The site on this DNA binding HTH domain-containing protein, from a Gammaproteobacteria bacterium, poses a problem of mixed chemistry. Its helices present lysines and an arginine among leucines, aromatic rings and a glycine, while an adjoining tail carries aspartates. A binder, here an antibody Fv, has to cover nonpolar surface while accommodating charges of both signs.

Target sequence: MSKVVPPVPTVAEFPINFKQSVQDYEVGLIKNALAASQFNQKKTAEALGVTYHQLRGLLKKYDLLDND

Starting antibody: VH: EVQLVESGAEVKKPGASVKVSCKASGYTFTDYEIHWVRQAPGQRLEWMGWIIPENDTKKYSQKFQDRVTITRDTSASTAYMELSSLRSEDTAIYYCARMPYYLGDPNSPPYAYGMVYWGQGTLVTVSS VL: QSALTQPASVSGSPGQSITISCTGTSSNIGGYYYVSWFQQHPGKAPKLMLYDDSNRPSGVSSRFSGSKSGNTASLTISGLQAEDEADYYCSSEANGFTDVFGGGTKLTVL

In silico complex, binder last:
Amino acid sequence: MSKVVPPVPTVAEFPINFKQSVQDYEVGLIKNALAASQFNQKKTAEALGVTYHQLRGLLKKYDLLDND
Amino acid sequence: EVQLVESGAEVKKPGASVKVSCKASGYTFTDYEIHWVRQAPGQRLEWMGWIIPENDTKKYSQKFQDRVTITRDTSASTAYMELSSLRSEDTAIYYCARMPYYLGDPNSPPYAYGMVYWGQGTLVTVSS
Amino acid sequence: QSALTQPASVSGSPGQSITISCTGTSSNIGGYYYVSWFQQHPGKAPKLMLYDDSNRPSGVSSRFSGSKSGNTASLTISGLQAEDEADYYCSSEANGFTDVFGGGTKLTVL
Repeated sequence: MSKVVPPVPTVAEFPINFKQSVQDYEVGLIKNALAASQFNQKKTAEALGVTYHQLRGLLKKYDLLDND
Repeated sequence: EVQLVESGAEVKKPGASVKVSCKASGYTFTDYEIHWVRQAPGQRLEWMGWIIPENDTKKYSQKFQDRVTITRDTSASTAYMELSSLRSEDTAIYYCARMPYYLGDPNSPPYAYGMVYWGQGTLVTVSS
Repeated sequence: QSALTQPASVSGSPGQSITISCTGTSSNIGGYYYVSWFQQHPGKAPKLMLYDDSNRPSGVSSRFSGSKSGNTASLTISGLQAEDEADYYCSSEANGFTDVFGGGTKLTVL
């Protein structure tokens, strides 16, 4: 008999699209950081722990060019 | 070695279209963006637009947005710029240039952020 | 729109230092956007001399330096040489992920 059974978290419905779910989470972080930084992209990059150039690349990757 | 090789010079009549190609080699084409910049004789550089080959995301200069189309063929590592409804003032050299696109590791900067690599330029002449 | 203003020409003698200005607005240079500088000899494609306001690409002489204050970026060339005679362009990113170039400055070495 196994003596250790870790707590079972509430299970989300599977299957999921893993790639899309990760992308949606990244986009959510970026949008929240933009709003928190009043759309100043240098401050947004700092808040996300990335460089300015990386942030602009991510904005292009996810087509977040005209956020308003 | 990174190279951008553009298609040859073109002579066009007013009202026609031109499509300039920019074939990339020496790097992973989908890891970088391509910009198009033109220069009329004796005039300043004019930015026309950019494309992200990975996902076909693009942005055009407001001046050109009604007449320019930028595309790519990732299987051929080639970007294209098409300018329609040509006028004599569209006579210029058309350049493609590579720009760094998000490369992942922020602590690995072996490259300059900027248009370091340019095509040789394509002369497009529009004459009646 | 051409938002970046450069002097049409500057001149200097061999060995001198010269500075080329590039003035924009809060929508480009004056905000948080980076400035690049390009050198162009006749018949050649532009060459990137500086990026991110002041950084030199590999192979660019340390005689070329850059700075930025408010809405104005500056390119300084020290120890002027005959081969520095060329056209110089600044560029900046702008809101909406577009680029803008300056009108260009012709440098003459006398």

All structures and shifts in binding described here are computed by a model that assesses predicted interfaces, and none is measured. Antibody residues are marked HC (heavy chain) or LC (light chain) and numbered sequentially along each chain; unmarked residues belong to the target. Each step alters the parent, the best design so far.

At the outset, HC Glu33 forms a salt bridge with Lys60, which is surrounded by HC Trp50, HC Ile52 and LC Phe97. HC Tyr101 and HC Tyr102 lie over Gly57, while LC Tyr32 and LC Tyr34 cover Lys42 and Tyr52.

The first step combines HC T57G with HC Y113E and ranks worse. HC Thr57 only grazes Lys60, Asp63 and Leu65, and glycine keeps no lasting contact. HC Tyr113 rests against His53, whereas glutamate finds no stable partner. New salt bridges form to Lys60 and Lys61, but one to Asp66 disappears and HC Tyr101 leaves Gly57. Lost aromatic packing may be the cost, though neither change is isolated.

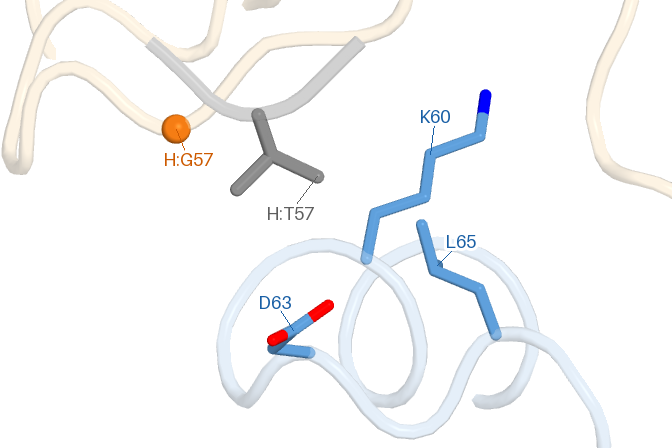
HC T57G is shown near Lys60, Asp63 and Leu65, with the old side chain in gray, the new residue in orange and target residues in blue. In every panel, a dashed line is a polar contact in that particular model; the discussion ignores those that don't recur across predictions.

With HC Y101M, LC Y34H and LC F97I together, the predicted effect is strongly negative. In the parent, HC Tyr101 covers Gly57, LC Tyr34 meets Lys42, Tyr52 and His53, and LC Phe97 sits among Arg56, Leu59, Lys60 and Leu65. The variant cannot be placed reliably on the target, so its contacts are unknown. Replacing three broad rings at once plausibly removes too much complementary surface.

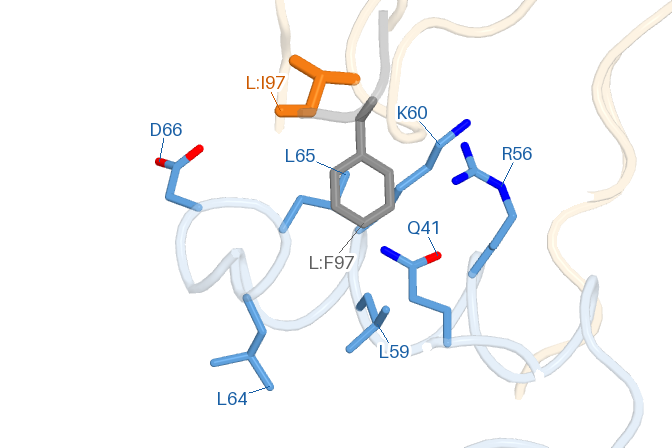
LC F97I is shown with Gln41, Arg56, Leu59, Lys60, Leu64, Leu65 and Asp66.

Pairing HC E33Q with HC D105Y is expected to hurt greatly. HC Glu33 pairs with Lys60, while HC Asp105 has no persistent target contact. Glutamine keeps roughly the shape of glutamate but lacks the charge for a salt bridge. That is the likelier explanation, although no dependable bound structure emerges and the new tyrosine may contribute.

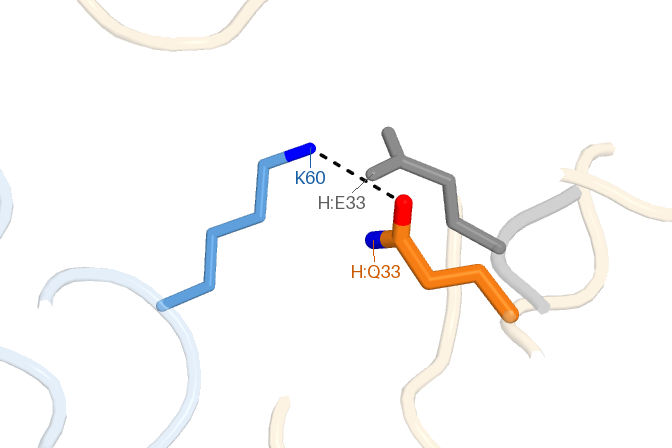
HC E33Q is shown beside Lys60.

The next step brings HC T57S, HC L103P and HC G104N, and it ranks better. Where HC Leu103 makes no sustained contact, proline nestles against Gly57, Leu58 and Lys61. HC Ser57 remains as peripheral as the threonine, and HC Asn104 has no regular partner. Elsewhere, the backbone of HC Asp105 gains a hydrogen bond to Gln54, and HC Lys59 loses its salt bridge to Asp66. Proline may both stiffen the loop and supply a compact nonpolar surface, but the gain belongs to the set, and all three changes are carried forward.

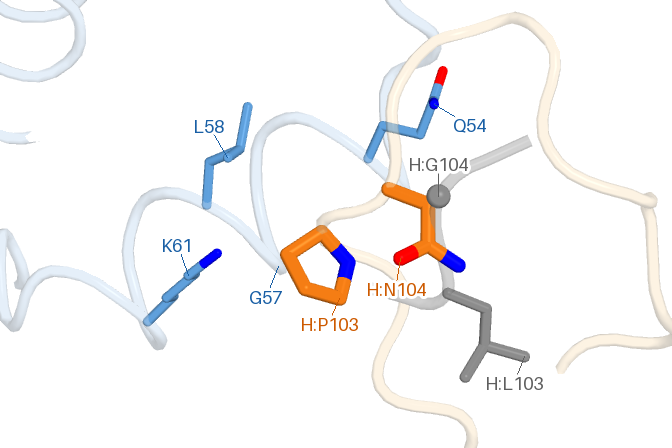
HC L103P and HC G104N appear with Gln54, Gly57, Leu58 and Lys61, the old binder laid onto the new pose.

Against this parent, HC N55D, HC P103R and LC Y32T together rank far worse. HC Asn55 hydrogen-bonds to the backbone of Lys60 and Lys61, HC Pro103 lies against the helix, and LC Tyr32 spans Asn40, Gln41, Lys42 and Tyr52. Aspartate lacks the amide's hydrogen-bond donor, and arginine could bring bulk and like charge near Lys61. These remain conjectures, because the variant has no trustworthy modelled pose.

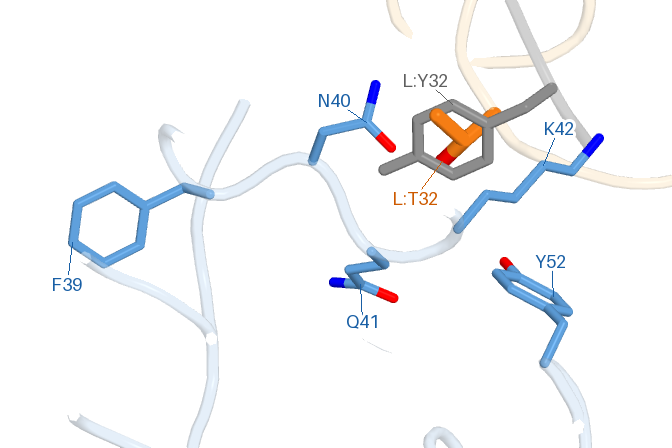
LC Y32T is shown with Phe39, Asn40, Gln41, Lys42 and Tyr52.

LC G96H, made alone, leaves the ranking about level. The glycine has no settled contact, and histidine gains a hydrogen bond to Asp68 through its backbone, which requires no imidazole ring. Meanwhile the bond from HC Asp105 to Gln54 is lost. The two effects may offset each other, and the parent is retained.

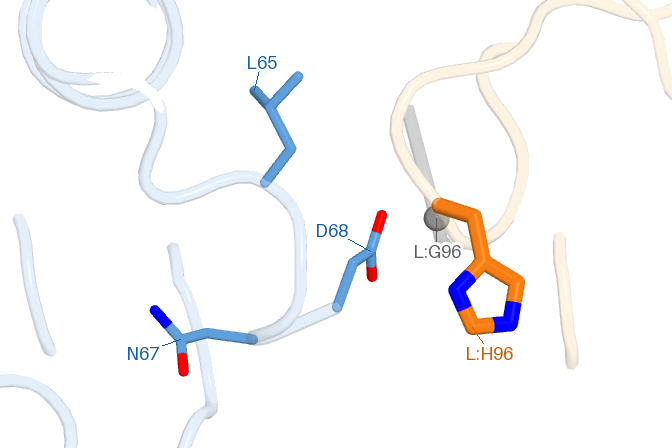
LC G96H is shown near Leu65, Asn67 and Asp68.

For HC P103Y, HC N104E and LC Y32H, the combined predicted effect is negative. HC Tyr103 trades the proline's contacts with Gly57, Leu58 and Lys61 for a hydrogen bond to Thr51 and contact with Gln54. Its backbone and that of HC Glu104 also bond to Gln54. LC His32 offers only a backbone hydrogen bond to Tyr52, and HC Tyr101 again leaves Gly57. The new polar contacts seem a poor exchange for close cover of the helix.

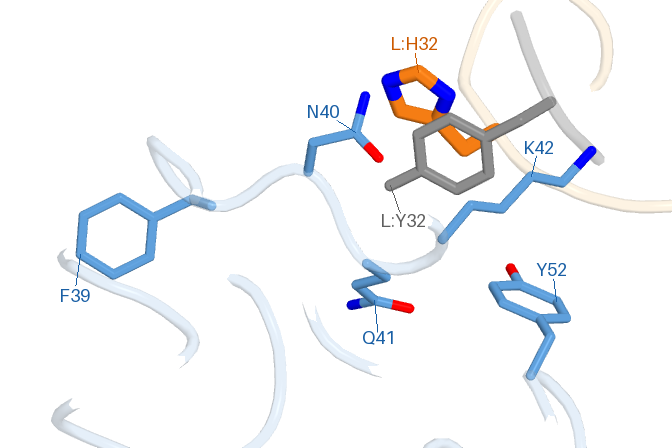
LC Y32H is shown with Phe39, Asn40, Gln41, Lys42 and Tyr52.

A step combining HC K58R, HC Y101G and LC Y34W ranks far worse. HC Lys58 only brushes Leu65, so suspicion falls more on the other changes. Glycine removes the ring over Gly57 and can loosen the loop, while tryptophan may be too large for the tyrosine's place against Lys42, Tyr52 and His53. The predicted complex is too uncertain to separate these possibilities.

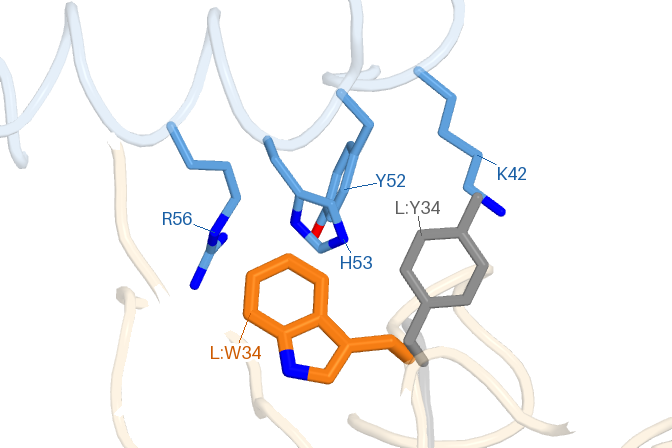
LC Y34W appears with Lys42, Tyr52, His53 and Arg56, the variant laid onto the parent's pose.

HC I52V with LC N95K is expected to help. Valine, one carbon shorter than isoleucine, preserves the contact with Lys60. LC Asn95 has no consistent partner, but lysine reaches Asp68, where a positive charge should suit the acidic tail. LC Glu93 gains a salt bridge to Lys60 and the backbone of LC Ala94 bonds to Arg56, while hydrogen bonds to Lys42 and Tyr52 are lost. Both changes enter the parent, their separate contributions unknown.

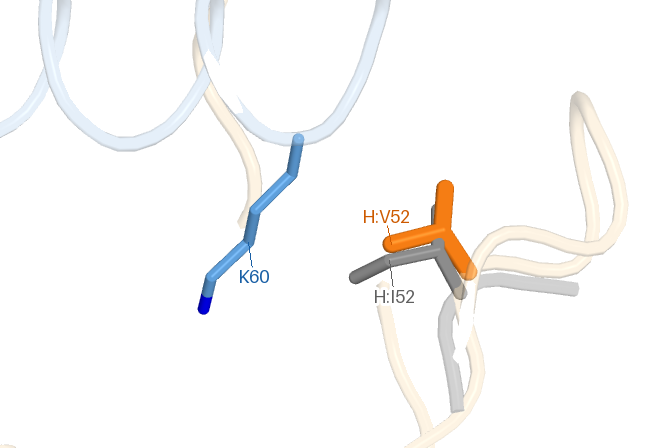
HC I52V is shown beside Lys60.

The single change LC F97V ranks worse. Phenylalanine reaches Arg56, Leu59, Lys60 and Leu65, whereas valine touches only Leu65, and HC Trp50 loses its own contact with that leucine. Leucines and the hydrocarbon stems of basic residues can form a broad nonpolar surface, which a small branched side chain appears unable to span.

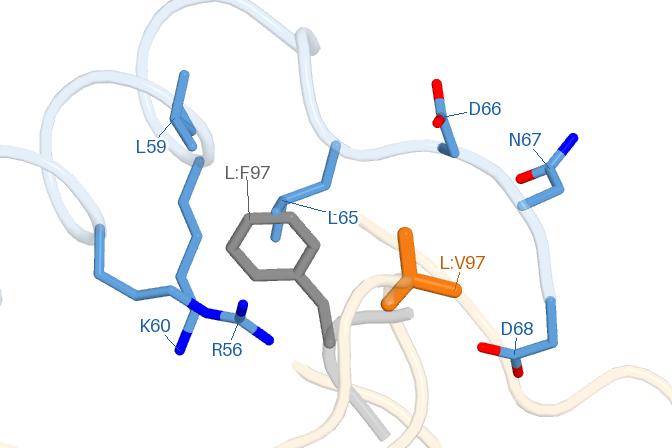
LC F97V is shown with Arg56, Leu59, Lys60 and the stretch from Leu65 to Asp68.

The predicted effect of LC Y32G is roughly neutral. The tyrosine's packing against Asn40, Gln41, Lys42 and Tyr52 disappears, but the glycine backbone bonds to Lys42, LC Tyr34 gains contact with that lysine, and LC Glu93 regains its bond to Tyr52. Although some other polar contacts go, neighbours seem able to compensate for the ring. A side chain can thus touch a wide area and still be dispensable. The parent keeps its tyrosine.

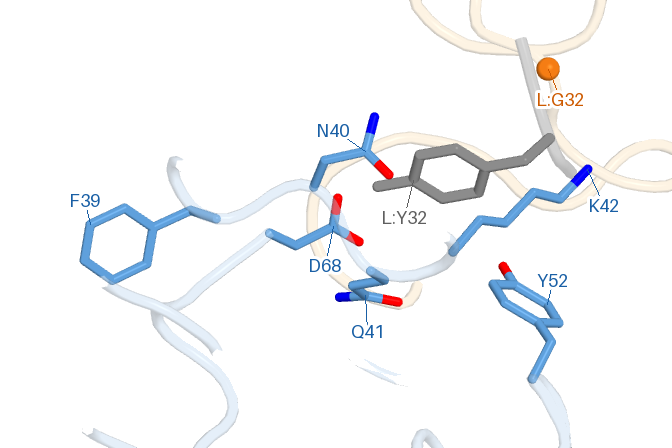
LC Y32G is shown with Phe39, Asn40, Gln41, Lys42, Tyr52 and Asp68.

Together, HC Y101N, HC Y102R and LC Y32F are expected to hurt. HC Asn101 merely skims His53 and Gly57, and HC Arg102 loses the tyrosine's faint contact with Gln54. LC Phe32 still meets Lys42 and Tyr52 but gives up Asn40 and Gln41. A new salt bridge from HC Glu54 to Lys61 does not make up the difference. Since even glycine is tolerated at LC position 32, poorer cover of Gly57 is a likelier cause, though unproven.

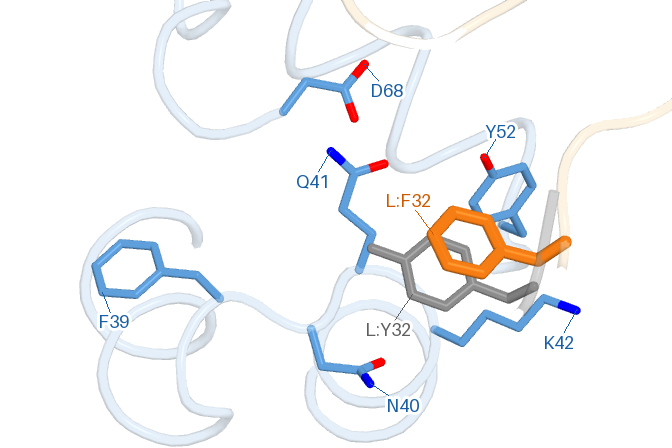
LC Y32F is shown with Phe39, Asn40, Gln41, Lys42, Tyr52 and Asp68.

HC N55V ranks about the same as the parent. The asparagine's hydrogen bonds to the backbone of Lys60 and Lys61 give way to valine packing against Lys61. Polar and nonpolar contact appear to be of similar value here, and the change is not kept.

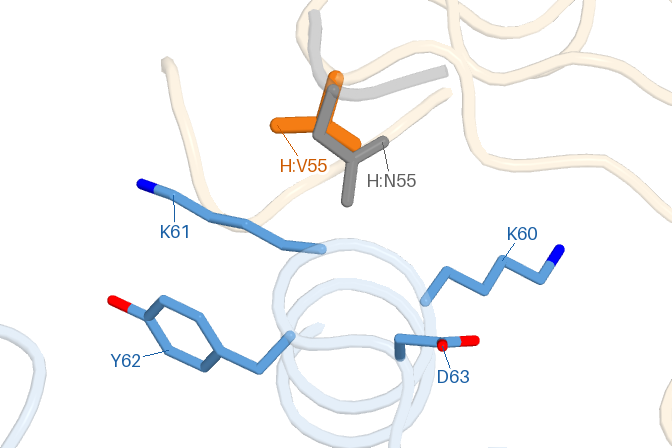
HC N55V is shown with Lys60, Lys61, Tyr62 and Asp63.

On its own, HC Y101I has a large negative predicted effect. Isoleucine still touches Gly57, so the local contacts do not explain the drop. Around it, HC Asn104 switches from Lys61 to Glu26 and Leu58, and HC Ser57 and LC Tyr32 lose hydrogen bonds to the target backbone. A glycine leaves a flat patch on a helix, and one inference is that a planar ring lies there in a way that a branched side chain cannot.

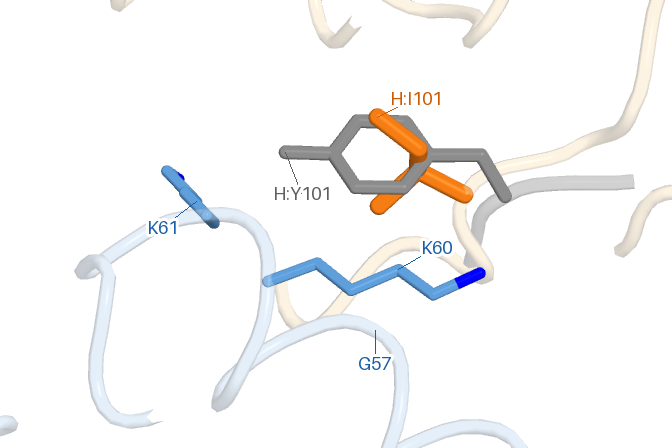
HC Y101I is shown with Gly57, Lys60 and Lys61.

The change LC N55K ranks better and is carried forward. Neither asparagine nor lysine holds a contact with the target, so no direct interaction accounts for the result. Elsewhere, HC Lys59 settles against Leu65, LC Tyr34 meets Lys42, and the backbone of LC Tyr32 bonds to Lys42. The salt bridge from LC Glu93 to Lys60 goes, as do hydrogen bonds to the backbone of Gln41 and Lys60. The benefit may come from an indirect adjustment of the interface.

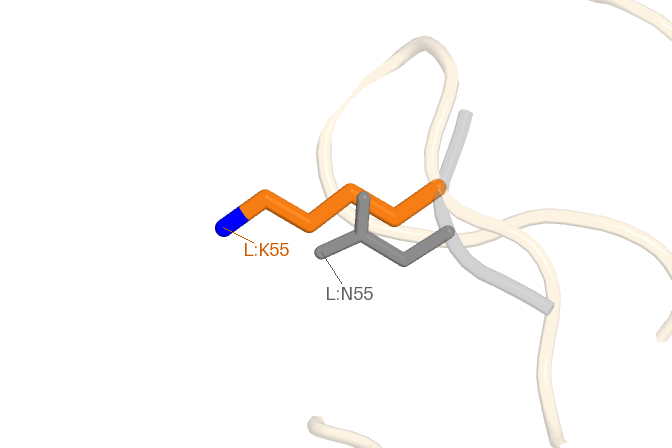
LC N55K is shown with no target residue near enough to draw.

HC E33T is expected to hurt. Glutamate lies along Lys60 and pairs with its charge, whereas the short, neutral threonine makes no lasting contact. With no other change present, this step supports the inference that an acid of sufficient reach matters here, in keeping with the earlier variant containing glutamine.

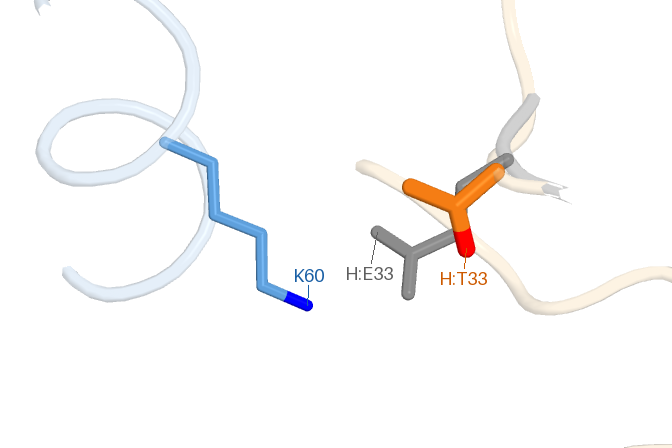
HC E33T is shown beside Lys60.

The best design overall carries HC I52V, HC T57S, HC L103P, HC G104N, LC N95K and LC N55K. It ranks far better than the starting antibody, and its interface is predicted with confidence.

Final sequence: VH: EVQLVESGAEVKKPGASVKVSCKASGYTFTDYEIHWVRQAPGQRLEWMGWIVPENDSKKYSQKFQDRVTITRDTSASTAYMELSSLRSEDTAIYYCARMPYYPNDPNSPPYAYGMVYWGQGTLVTVSS VL: QSALTQPASVSGSPGQSITISCTGTSSNIGGYYYVSWFQQHPGKAPKLMLYDDSKRPSGVSSRFSGSKSGNTASLTISGLQAEDEADYYCSSEAKGFTDVFGGGTKLTVL

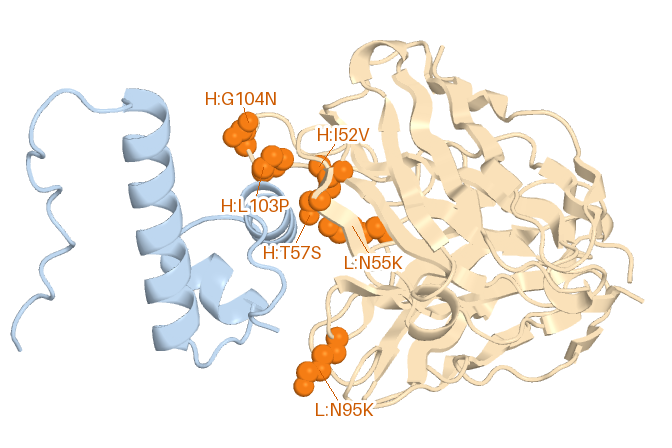
The whole final complex is shown with the target in pale blue, the binder in pale orange and the side chains that differ from the start as orange spheres.

The predictions favor a binder built around Gly57 and Lys60. The clearest preferences are a flat aromatic ring over Gly57, supplied by HC Tyr101, a carboxylate that reaches Lys60, supplied by HC Glu33, and a large nonpolar ring among Arg56, Leu59, Lys60 and Leu65, supplied by LC Phe97. HC Trp50 and HC Val52 complete the packing around the lysine. With less certainty, since the evidence comes from combined changes, the predictions favor compact HC Pro103 against the helix, LC Tyr34 beside Tyr52 and His53, and LC Lys95 toward the acidic tail. LC Lys55 is also favored, for no reason evident in a direct contact.

There is latitude at LC position 32, which tolerates glycine, and at HC position 55, which tolerates valine. The predictions argue against replacing the central rings with small or branched side chains, removing the acid opposite Lys60, or giving up close cover of the helix in exchange for additional polar contacts.